The starting design is an 80-residue helical minibinder that lays its first two helices against the Orf6 protein from Bacillota. The target sequence used here may be just one domain of that protein.

Target: MMPNTKIWWEKMIILSGLFYFRIGIVGGYQLATLPKLIEMKQHKAIQNHFNVKGNEYTYYQEDSENYILSLEDTEYRIKFSKNTPLKVVFTEILEPM

Starting design: MSEEEEKEMKKAILLTELIITFETIYDIWQSMSDYDKKDALIDIYLEIGDTHKDVAEGGSLDEGAEKLIEIIKKAIKVLA

Modelled complex:
């Protein structure tokens, strides 16, 4: 336990720091990754529902449930399903103001 | 280290690598303008999400690792 213990603890602290640094990165990624995965599912749902490619539309969140989709000079209000698989379950054509 | 502790460490490492892979490719996707490639990557992200969920819920670590390798190969091919 004597002099070797101090060197052992220093190596463990360094290794633990590297390990915890990686875990900290993953922990932060896990919290941030869910919205990005949902975004990818939304893209796929839009492309499937409207039969379009990624360069043919834009969209943004209007509120907690509604999104505004711009597609070929037409705007839609859309909603996604809450269950898997994520799908477009509501569409409403918005009239130009 | 027991076999159970080793399995839990392997699981943690695999879940970590799935998340890092997802985030790395997402950063690339966000910055690129080639929409054919961007669209092809969407399916890869869904595969990562499915694989992560499978492993997290007790799925085979060997199958999860094989899926991760396959996913990386697909992503490299799309980005090439």
């Amino acid at each position: 336990m004597m002099p070797n213990t101090k060197i052992w603890w220093e190596k463990m602290i360094i290794l633990s720091g590297l390990f915890y640094f990686r875990i900290g990165i993953v922990g932060g990624y896990q919290l941030a990754t869910l919205p990005k995965l949902i975004e990818m599912k939304q893209h796929k749902a839009i492309q499937n529902h409207f039969n379009v490619k990624g360069n043919e539309y834009t969209y943004y969140q209007e509120d907690s449930e509604n999104y505004i989709l711009s597609l070929e000079d037409t705007e839609y209000r859309i909603k996604f399903s809450k269950n898997t698989p994520l799908k477009v379950v509501f569409t409403e054509i918005l009239e130009p103001m | 280290m027991s076999e159970e502790e080793e399995k839990e460490m392997k699981k943690a490492i695999l879940l970590t690598e799935l998340i890092i892979t997802f985030e790395t490719i997402y950063d690339i996707w966000q910055s690129m303008s080639d929409y054919d490639k961007k669209d092809a990557l969407i399916d890869i992200y869904l595969e990562i999400g499915d694989t992560h969920k499978d492993v997290a819920e007790g799925g085979s670590l060997d199958e999860g690792a094989e899926k991760l390798i396959e996913i990386i190969k697909k992503a490299i091919k799309v980005l090439a």

All structures are predicted, and every change in binding is a model's assessment of those structures, with nothing measured.

The site is a helical stretch of the target from V26 to Q47, plus the loop from K53 to N55. On binder helix 1, T16, I19 and I20 cover target V26, Y29 and Q30, while F22 rests on target T33, K36 and L37. Binder E23 forms a salt bridge with target K36 and a hydrogen bond to T33, and binder Y26 hydrogen bonds to target E39.

Target M40 is surrounded by binder Y26, W29, Y45 and L46. On helix 2, I42 lies against target H43 and K44, and D43 pairs with that same lysine. Binder D39 hydrogen bonds to target Q47 and the G54 backbone, and binder Y35 leans on the loop.

Each design mutates the template, meaning the best binder so far, and is compared with it.

## Design 1: S31Q, D62E

As far as binding the target goes, S31Q with D62E is predicted to be beneficial. Neither position, in helix 1 and helix 3 respectively, holds a steady target contact before or after, so the interface does not explain the gain. Glutamine and glutamate suit helices better than serine and aspartate, which may steady the binder. This design becomes the template.

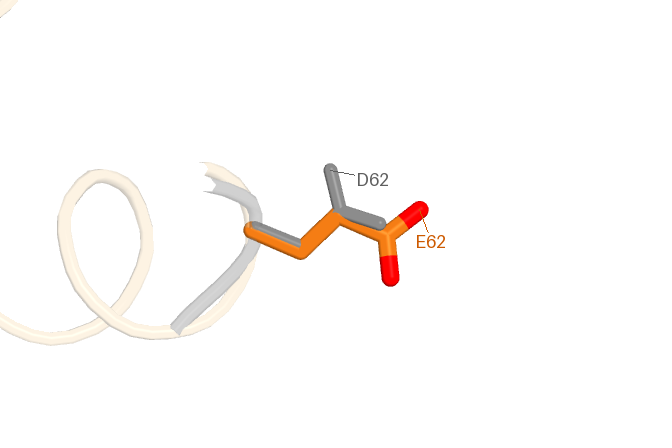
D62E, with the old binder laid onto the new pose, the old side chain gray and the new one orange; target residues, blue in these close-ups, are too distant to appear. Dashes in these pictures mark polar contacts in a single prediction; the discussion ignores those that don't recur across predictions.

## Design 2: I13R, E17Q, Y35W

Here is the call for I13R, E17Q and Y35W: predicted binding is flat. Tryptophan covers target G54 and N55 as tyrosine did, suggesting that the loop accepts either ring. Positions 13 and 17 stay off the target. The pose shifts, bringing binder I42 onto target M40 and taking binder T16 off target V26. The template is unchanged.

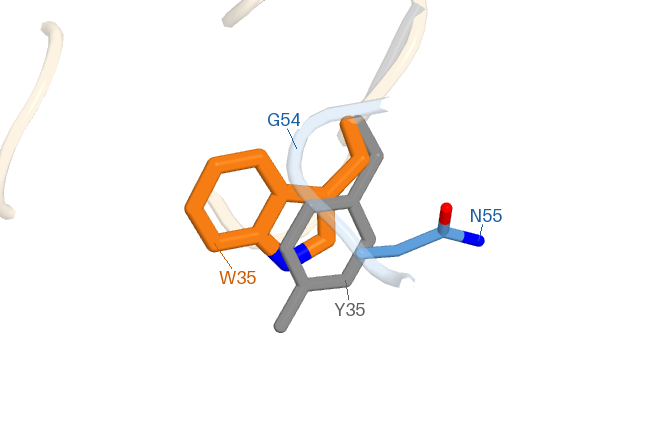
Y35W beside target G54 and N55, with the old binder laid onto the new pose.

## Design 3: E23R, L68W

E23R with L68W is likely a major setback for predicted binding. Arginine keeps the packing on target Y29 but loses the K36 salt bridge and T33 hydrogen bond, and binder F22 also leaves K36. New contacts, including a salt bridge from binder D36 to target K53, do not compensate. The lost polar contacts may matter, but so may the bulky W68, which makes no steady target contact and could disturb the fold. Neither mutation is kept.

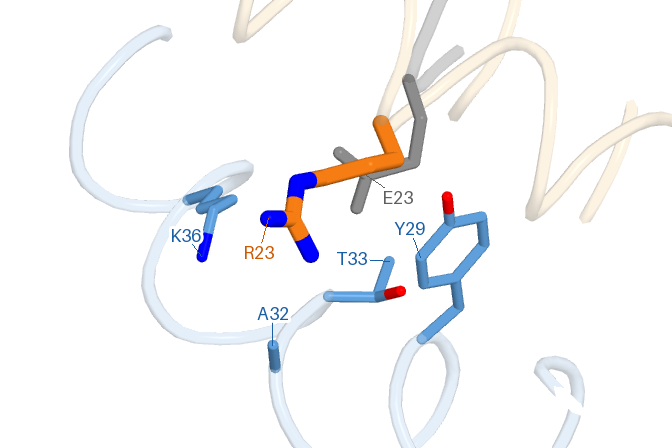
E23R with target Y29, A32, T33 and K36.

## Design 4: I20V, L46Y

The computed effect of I20V and L46Y on binding is strongly detrimental, and the binder cannot be placed with confidence. In the template, I20 has no steady target contact, whereas L46 fits against target M40, K41 and K44. Leucine suits the methionine and the hydrocarbon stems of those lysines, and a long, rigid tyrosine may not fit the same space. The template stays.

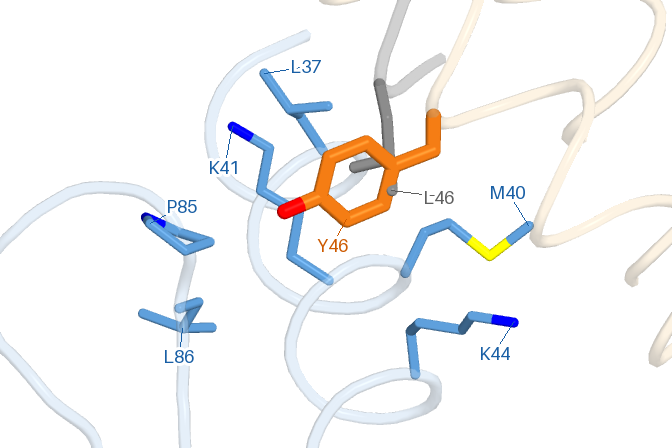
L46Y among target L37, M40, K41, K44, P85 and L86.

## Design 5: L46Q, E66P, L68I

Honestly, the L46Q/E66P/L68I mutant looks like a big step backward in the model, which finds no reliable pose. Glutamine puts a polar amide where leucine met target M40, K41 and K44. Positions 66 and 68 are off the interface in the template, but proline could break helix 3, so the loss cannot be assigned to position 46 alone. All three are dropped.

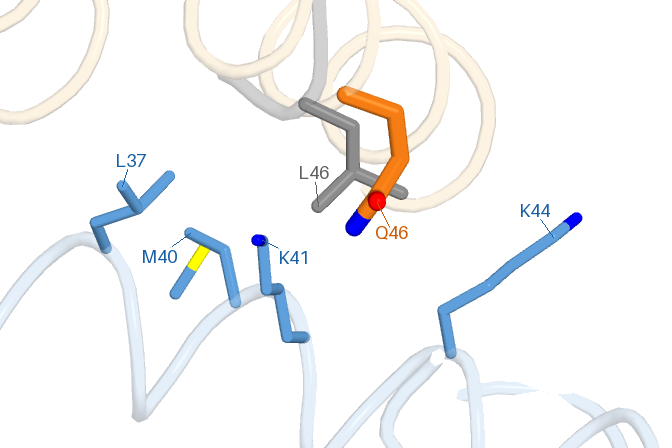
L46Q facing target L37, M40, K41 and K44.

## Design 6: I42L, Y45F, E57Q

Introduced into the binder, I42L, Y45F and E57Q give a predicted affinity that is greatly improved. Where I42 met target H43 and K44, L42 meets M40 and H43. F45 keeps the tyrosine's contact with target M40 without its hydroxyl, and position 57 remains off the target. The pose shifts and binder T16 leaves target V26.

A snugger, more hydrophobic enclosure of target M40 is a plausible reason, although no mutation is tested alone. This design becomes the template.

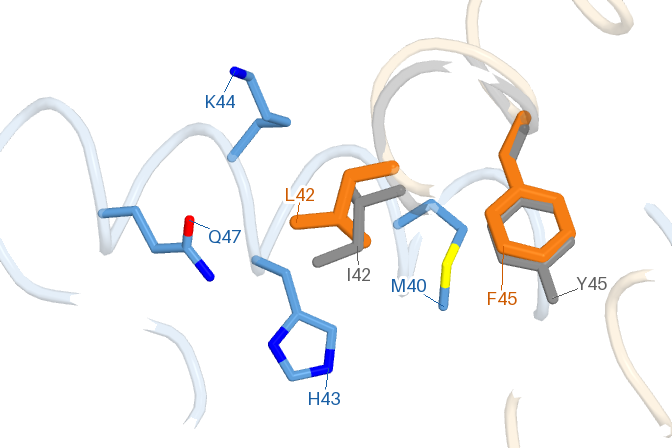
I42L and Y45F with target M40, H43, K44 and Q47.

## Design 7: M32E, Y35G

For binding the target, M32E with Y35G is predicted to be detrimental. Glycine gives up the ring that covered target G54 and N55 and only grazes N55, while binder D36 gains a salt bridge to target K53. Position 32, in a binder loop, has no steady target contact either way. Lost loop packing, the new charge or both could be responsible. The template stands.

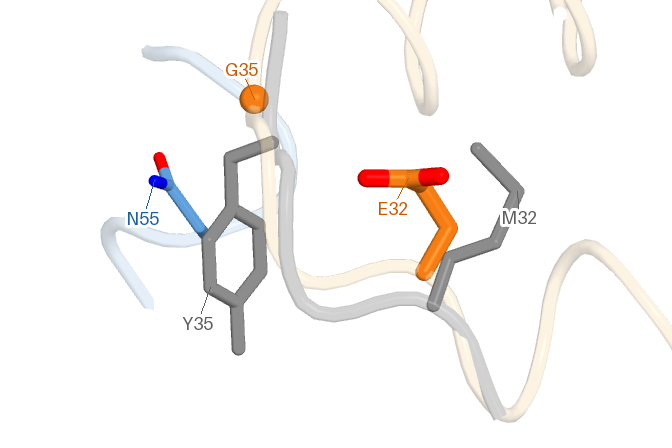
Y35G and M32E near target N55, with the old binder laid onto the new pose.

## Design 8: D39R, L42W, D43N

The call for D39R, L42W and D43N is that predicted binding is sharply down, with no dependable pose. The mutations replace the aspartate bonded to target Q47 and G54, enlarge the leucine on M40 and H43, and remove the charge paired with K44. Crowding and a more positive surface opposite the target's lysines are both plausible causes. None is carried forward.

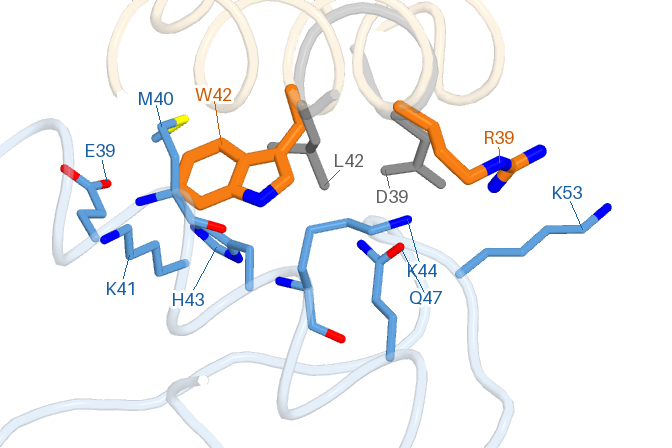
L42W and D39R laid onto the template's pose, near target M40, H43, K44, Q47 and K53.

## Design 9: I20L, L46V

I20L with L46V is likely a wash for predicted binding. L20 picks up packing on target Y29, while the shorter V46 loses M40 and only brushes L37, K41 and K44. The gain may offset the loss, or both may be minor. Set beside the tyrosine and glutamine designs, this suggests that position 46 tolerates a smaller aliphatic residue more readily than a bulky or polar one. The template is retained.

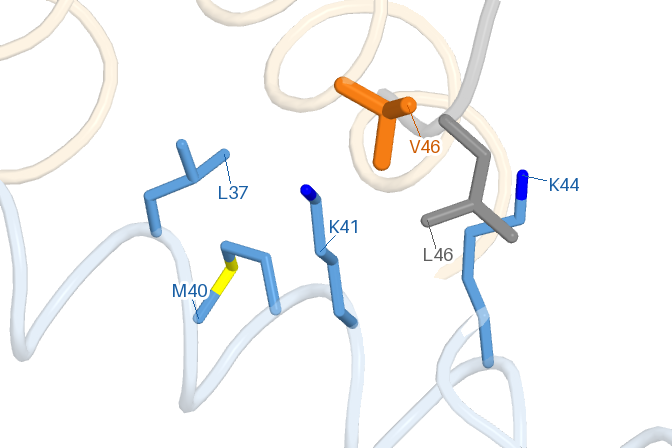
L46V with target L37, M40, K41 and K44.

## Design 10: E23P, Y35V

The modelled effect of E23P and Y35V on binding is severely detrimental. Proline touches target A32 and K36 but cannot make the glutamate's salt bridge or hydrogen bond, and it probably distorts helix 1. V35 meets target K53 and N55 instead of G54 and N55.

The pose shifts, and binder I19 leaves target Y29. Binder D50 gains a salt bridge to target K41, and binder H52 hydrogen bonds to target T33 and the I25 backbone, yet these do not rescue the design. Both mutations are dropped.

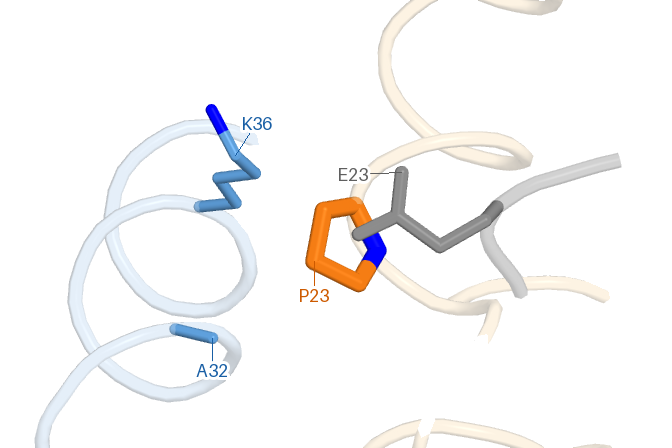
E23P with target A32 and K36, the old binder laid onto the new pose.

## Design 11: T21A, F22M, Y35G

On balance, the T21A/F22M/Y35G mutant looks like a wash in the model. Methionine preserves the packing on target T33 and L37 but loses K36, which binder F45 now reaches. Position 21 stays off the target. G35 has no steady contact and binder D39 loses its bond to target Q47, but binder D34 and D36 engage target N55 and K53, respectively.

Y35G also appears in design 7, so the ring seems dispensable in some settings, perhaps when neighbors take over the loop. The template does not change.

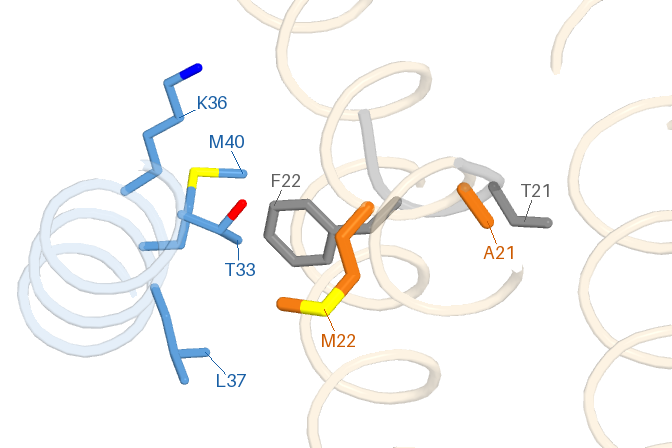
F22M and T21A with target T33, K36, L37 and M40.

## Design 12: E6L, K7R, E66K

Placed in the binder, E6L, K7R and E66K give a predicted affinity that is conserved. These positions in helices 1 and 3 have no steady target contact in either form, which probably explains why even a charge reversal passes unnoticed. The template stays.

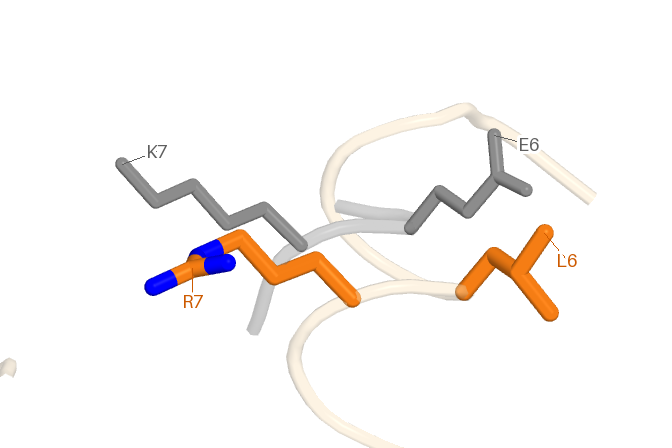
E6L and K7R, with no target residue near enough to draw.

## Design 13: I19A, L42E, H52E

As far as binding goes, I19A with L42E and H52E is predicted to be highly detrimental, leaving no trustworthy pose. Alanine removes most of the side chain that lay on target Y29, and E52 replaces a histidine that only skimmed target Q30. E42 puts a charge where leucine covered target M40 and H43, which is probably costly, though its share is not isolated. All three are discarded.

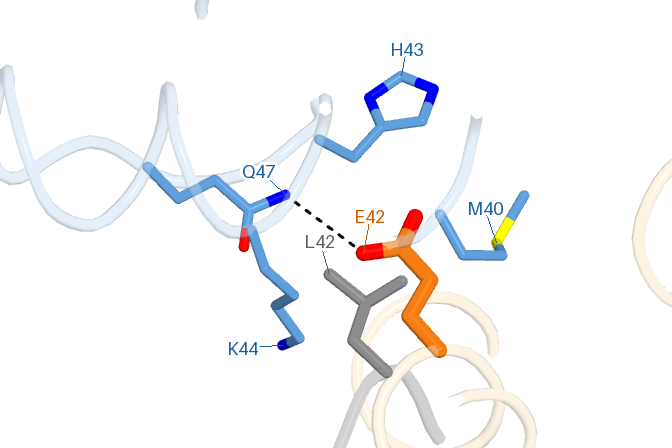
L42E facing target M40, H43, K44 and Q47.

## Design 14: Y35Q, D43I

Here is the call for Y35Q and D43I: computed binding is far down, and the binder's placement is uncertain. Glutamine replaces the ring on target G54 and N55, and isoleucine cannot form the salt bridge to target K44. Since position 35 tolerates even glycine in one design, losing D43 is the likelier cause. The template holds.

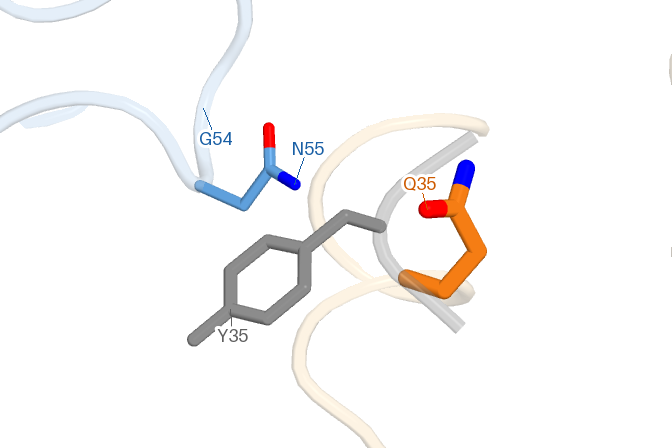
Y35Q beside target G54 and N55, laid onto the template's pose.

## Design 15: I19V, E23R

I19V with E23R is likely a wash in predicted affinity. V19 keeps target Y29 and adds Q30 and T33, and binder T16 gains a hydrogen bond to target Q30. R23 loses the salt bridge and sits close to the like charge of target K36. However, it packs along Y29, T33 and K36 and hydrogen bonds to T33 and the Y29 backbone.

The salt bridge therefore seems replaceable. The contrast with design 3 could reflect the preserved T33 bond, the absence of L68W or the different template. Neither mutation is adopted.

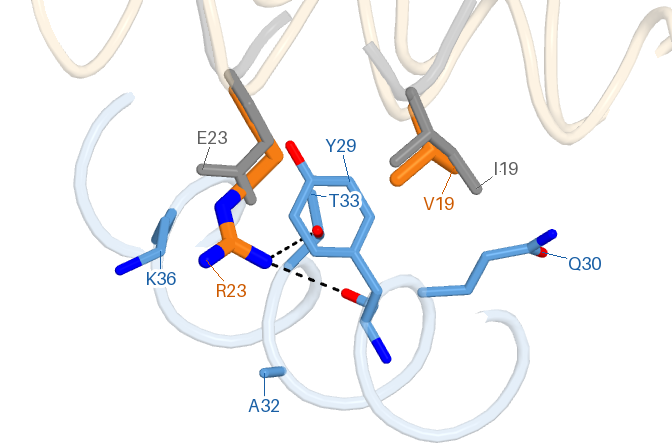
E23R and I19V with target Y29, Q30, A32, T33 and K36.

## Design 16: F22E, L46P

The predicted effect of F22E and L46P on binding is heavily detrimental, with no credible pose. Glutamate brings a charge to the patch on target T33, K36 and L37, where phenylalanine and methionine both sit comfortably. Proline replaces the leucine on target M40, K41 and K44 and may kink helix 2. Either could account for the result, and the template remains.

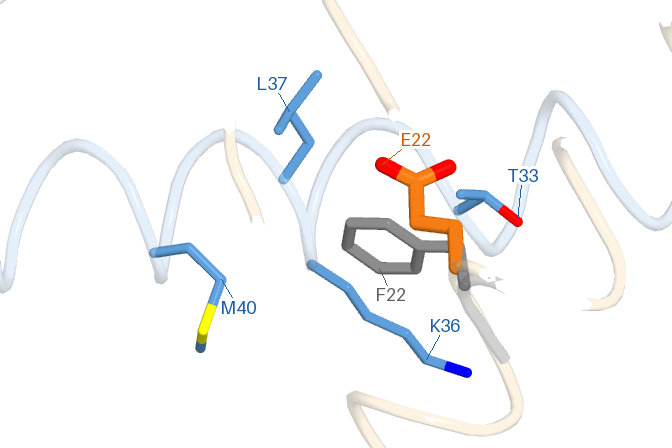
F22E laid onto the template's pose, facing target T33, K36, L37 and M40.

## Design 17: I19T, D43V, G49M

Frankly, the I19T/D43V/G49M mutant looks like a long step backward in the model, which cannot settle on a pose. Threonine adds polarity against target Y29, and valine removes the partner of target K44. Methionine adds bulk where glycine just reached target L37. The causes cannot be separated, although this again implicates D43. None is kept.

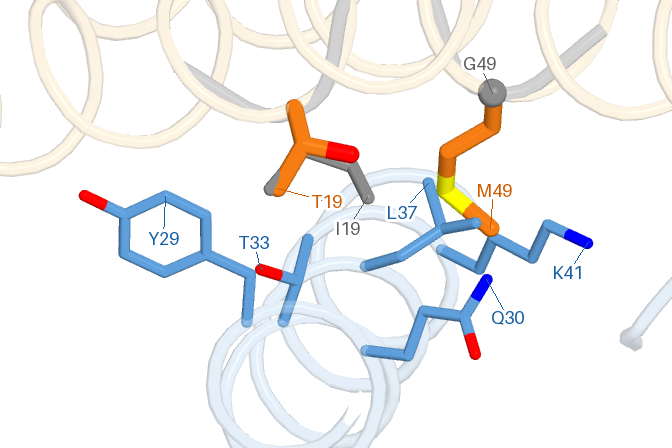
I19T and G49M laid onto the template's pose, near target Y29, Q30, T33, L37 and K41.

## What the target wants

The best overall is design 6, which carries S31Q, I42L, Y45F, E57Q and D62E. It has a confidently modelled interface and is predicted to bind far better than the start.

Final design: MSEEEEKEMKKAILLTELIITFETIYDIWQQMSDYDKKDALLDIFLEIGDTHKDVAQGGSLEEGAEKLIEIIKKAIKVLA

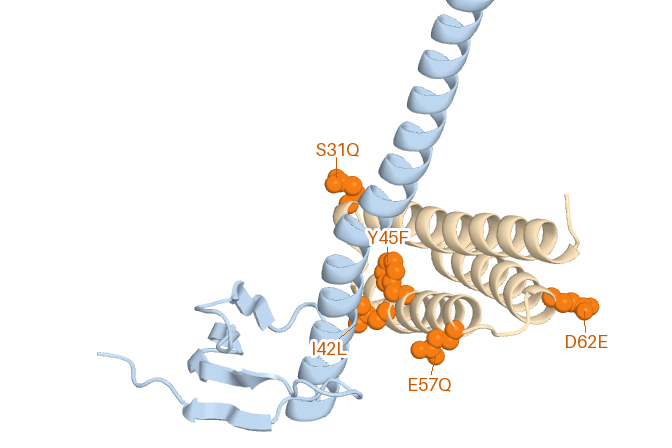
The final complex, with the target pale blue, the binder pale orange and side chains that differ from the start as orange spheres.

The predictions favor a hydrophobic enclosure of target M40, built from binder Y26, W29, L42, F45 and L46. Y26 and W29 are never mutated, so their importance is inferred from contacts alone. Positions 42 and 46 appear to prefer medium-sized aliphatic side chains. Next to them, the model accepts phenylalanine or methionine at 22, against target T33 and L37, and isoleucine or valine at 19, against target Y29.

Around that core, the predictions favor acidic partners for the target's polar groups. Every design that replaces binder D43, the partner of target K44, fares far worse, though always alongside other mutations. Binder D39 suits target Q47 and the G54 backbone. Binder E23 suits target T33 and K36, although arginine can match it in one setting. Tyrosine or tryptophan at binder position 35 covers the target loop but is not always needed.

The predictions argue against proline within the helices, charge at binder positions 22 and 42, large aromatics at 42 and 46, and polar residues at 19 and 46. Each warning comes from combined mutations, so the pattern is firmer than the case against any single substitution.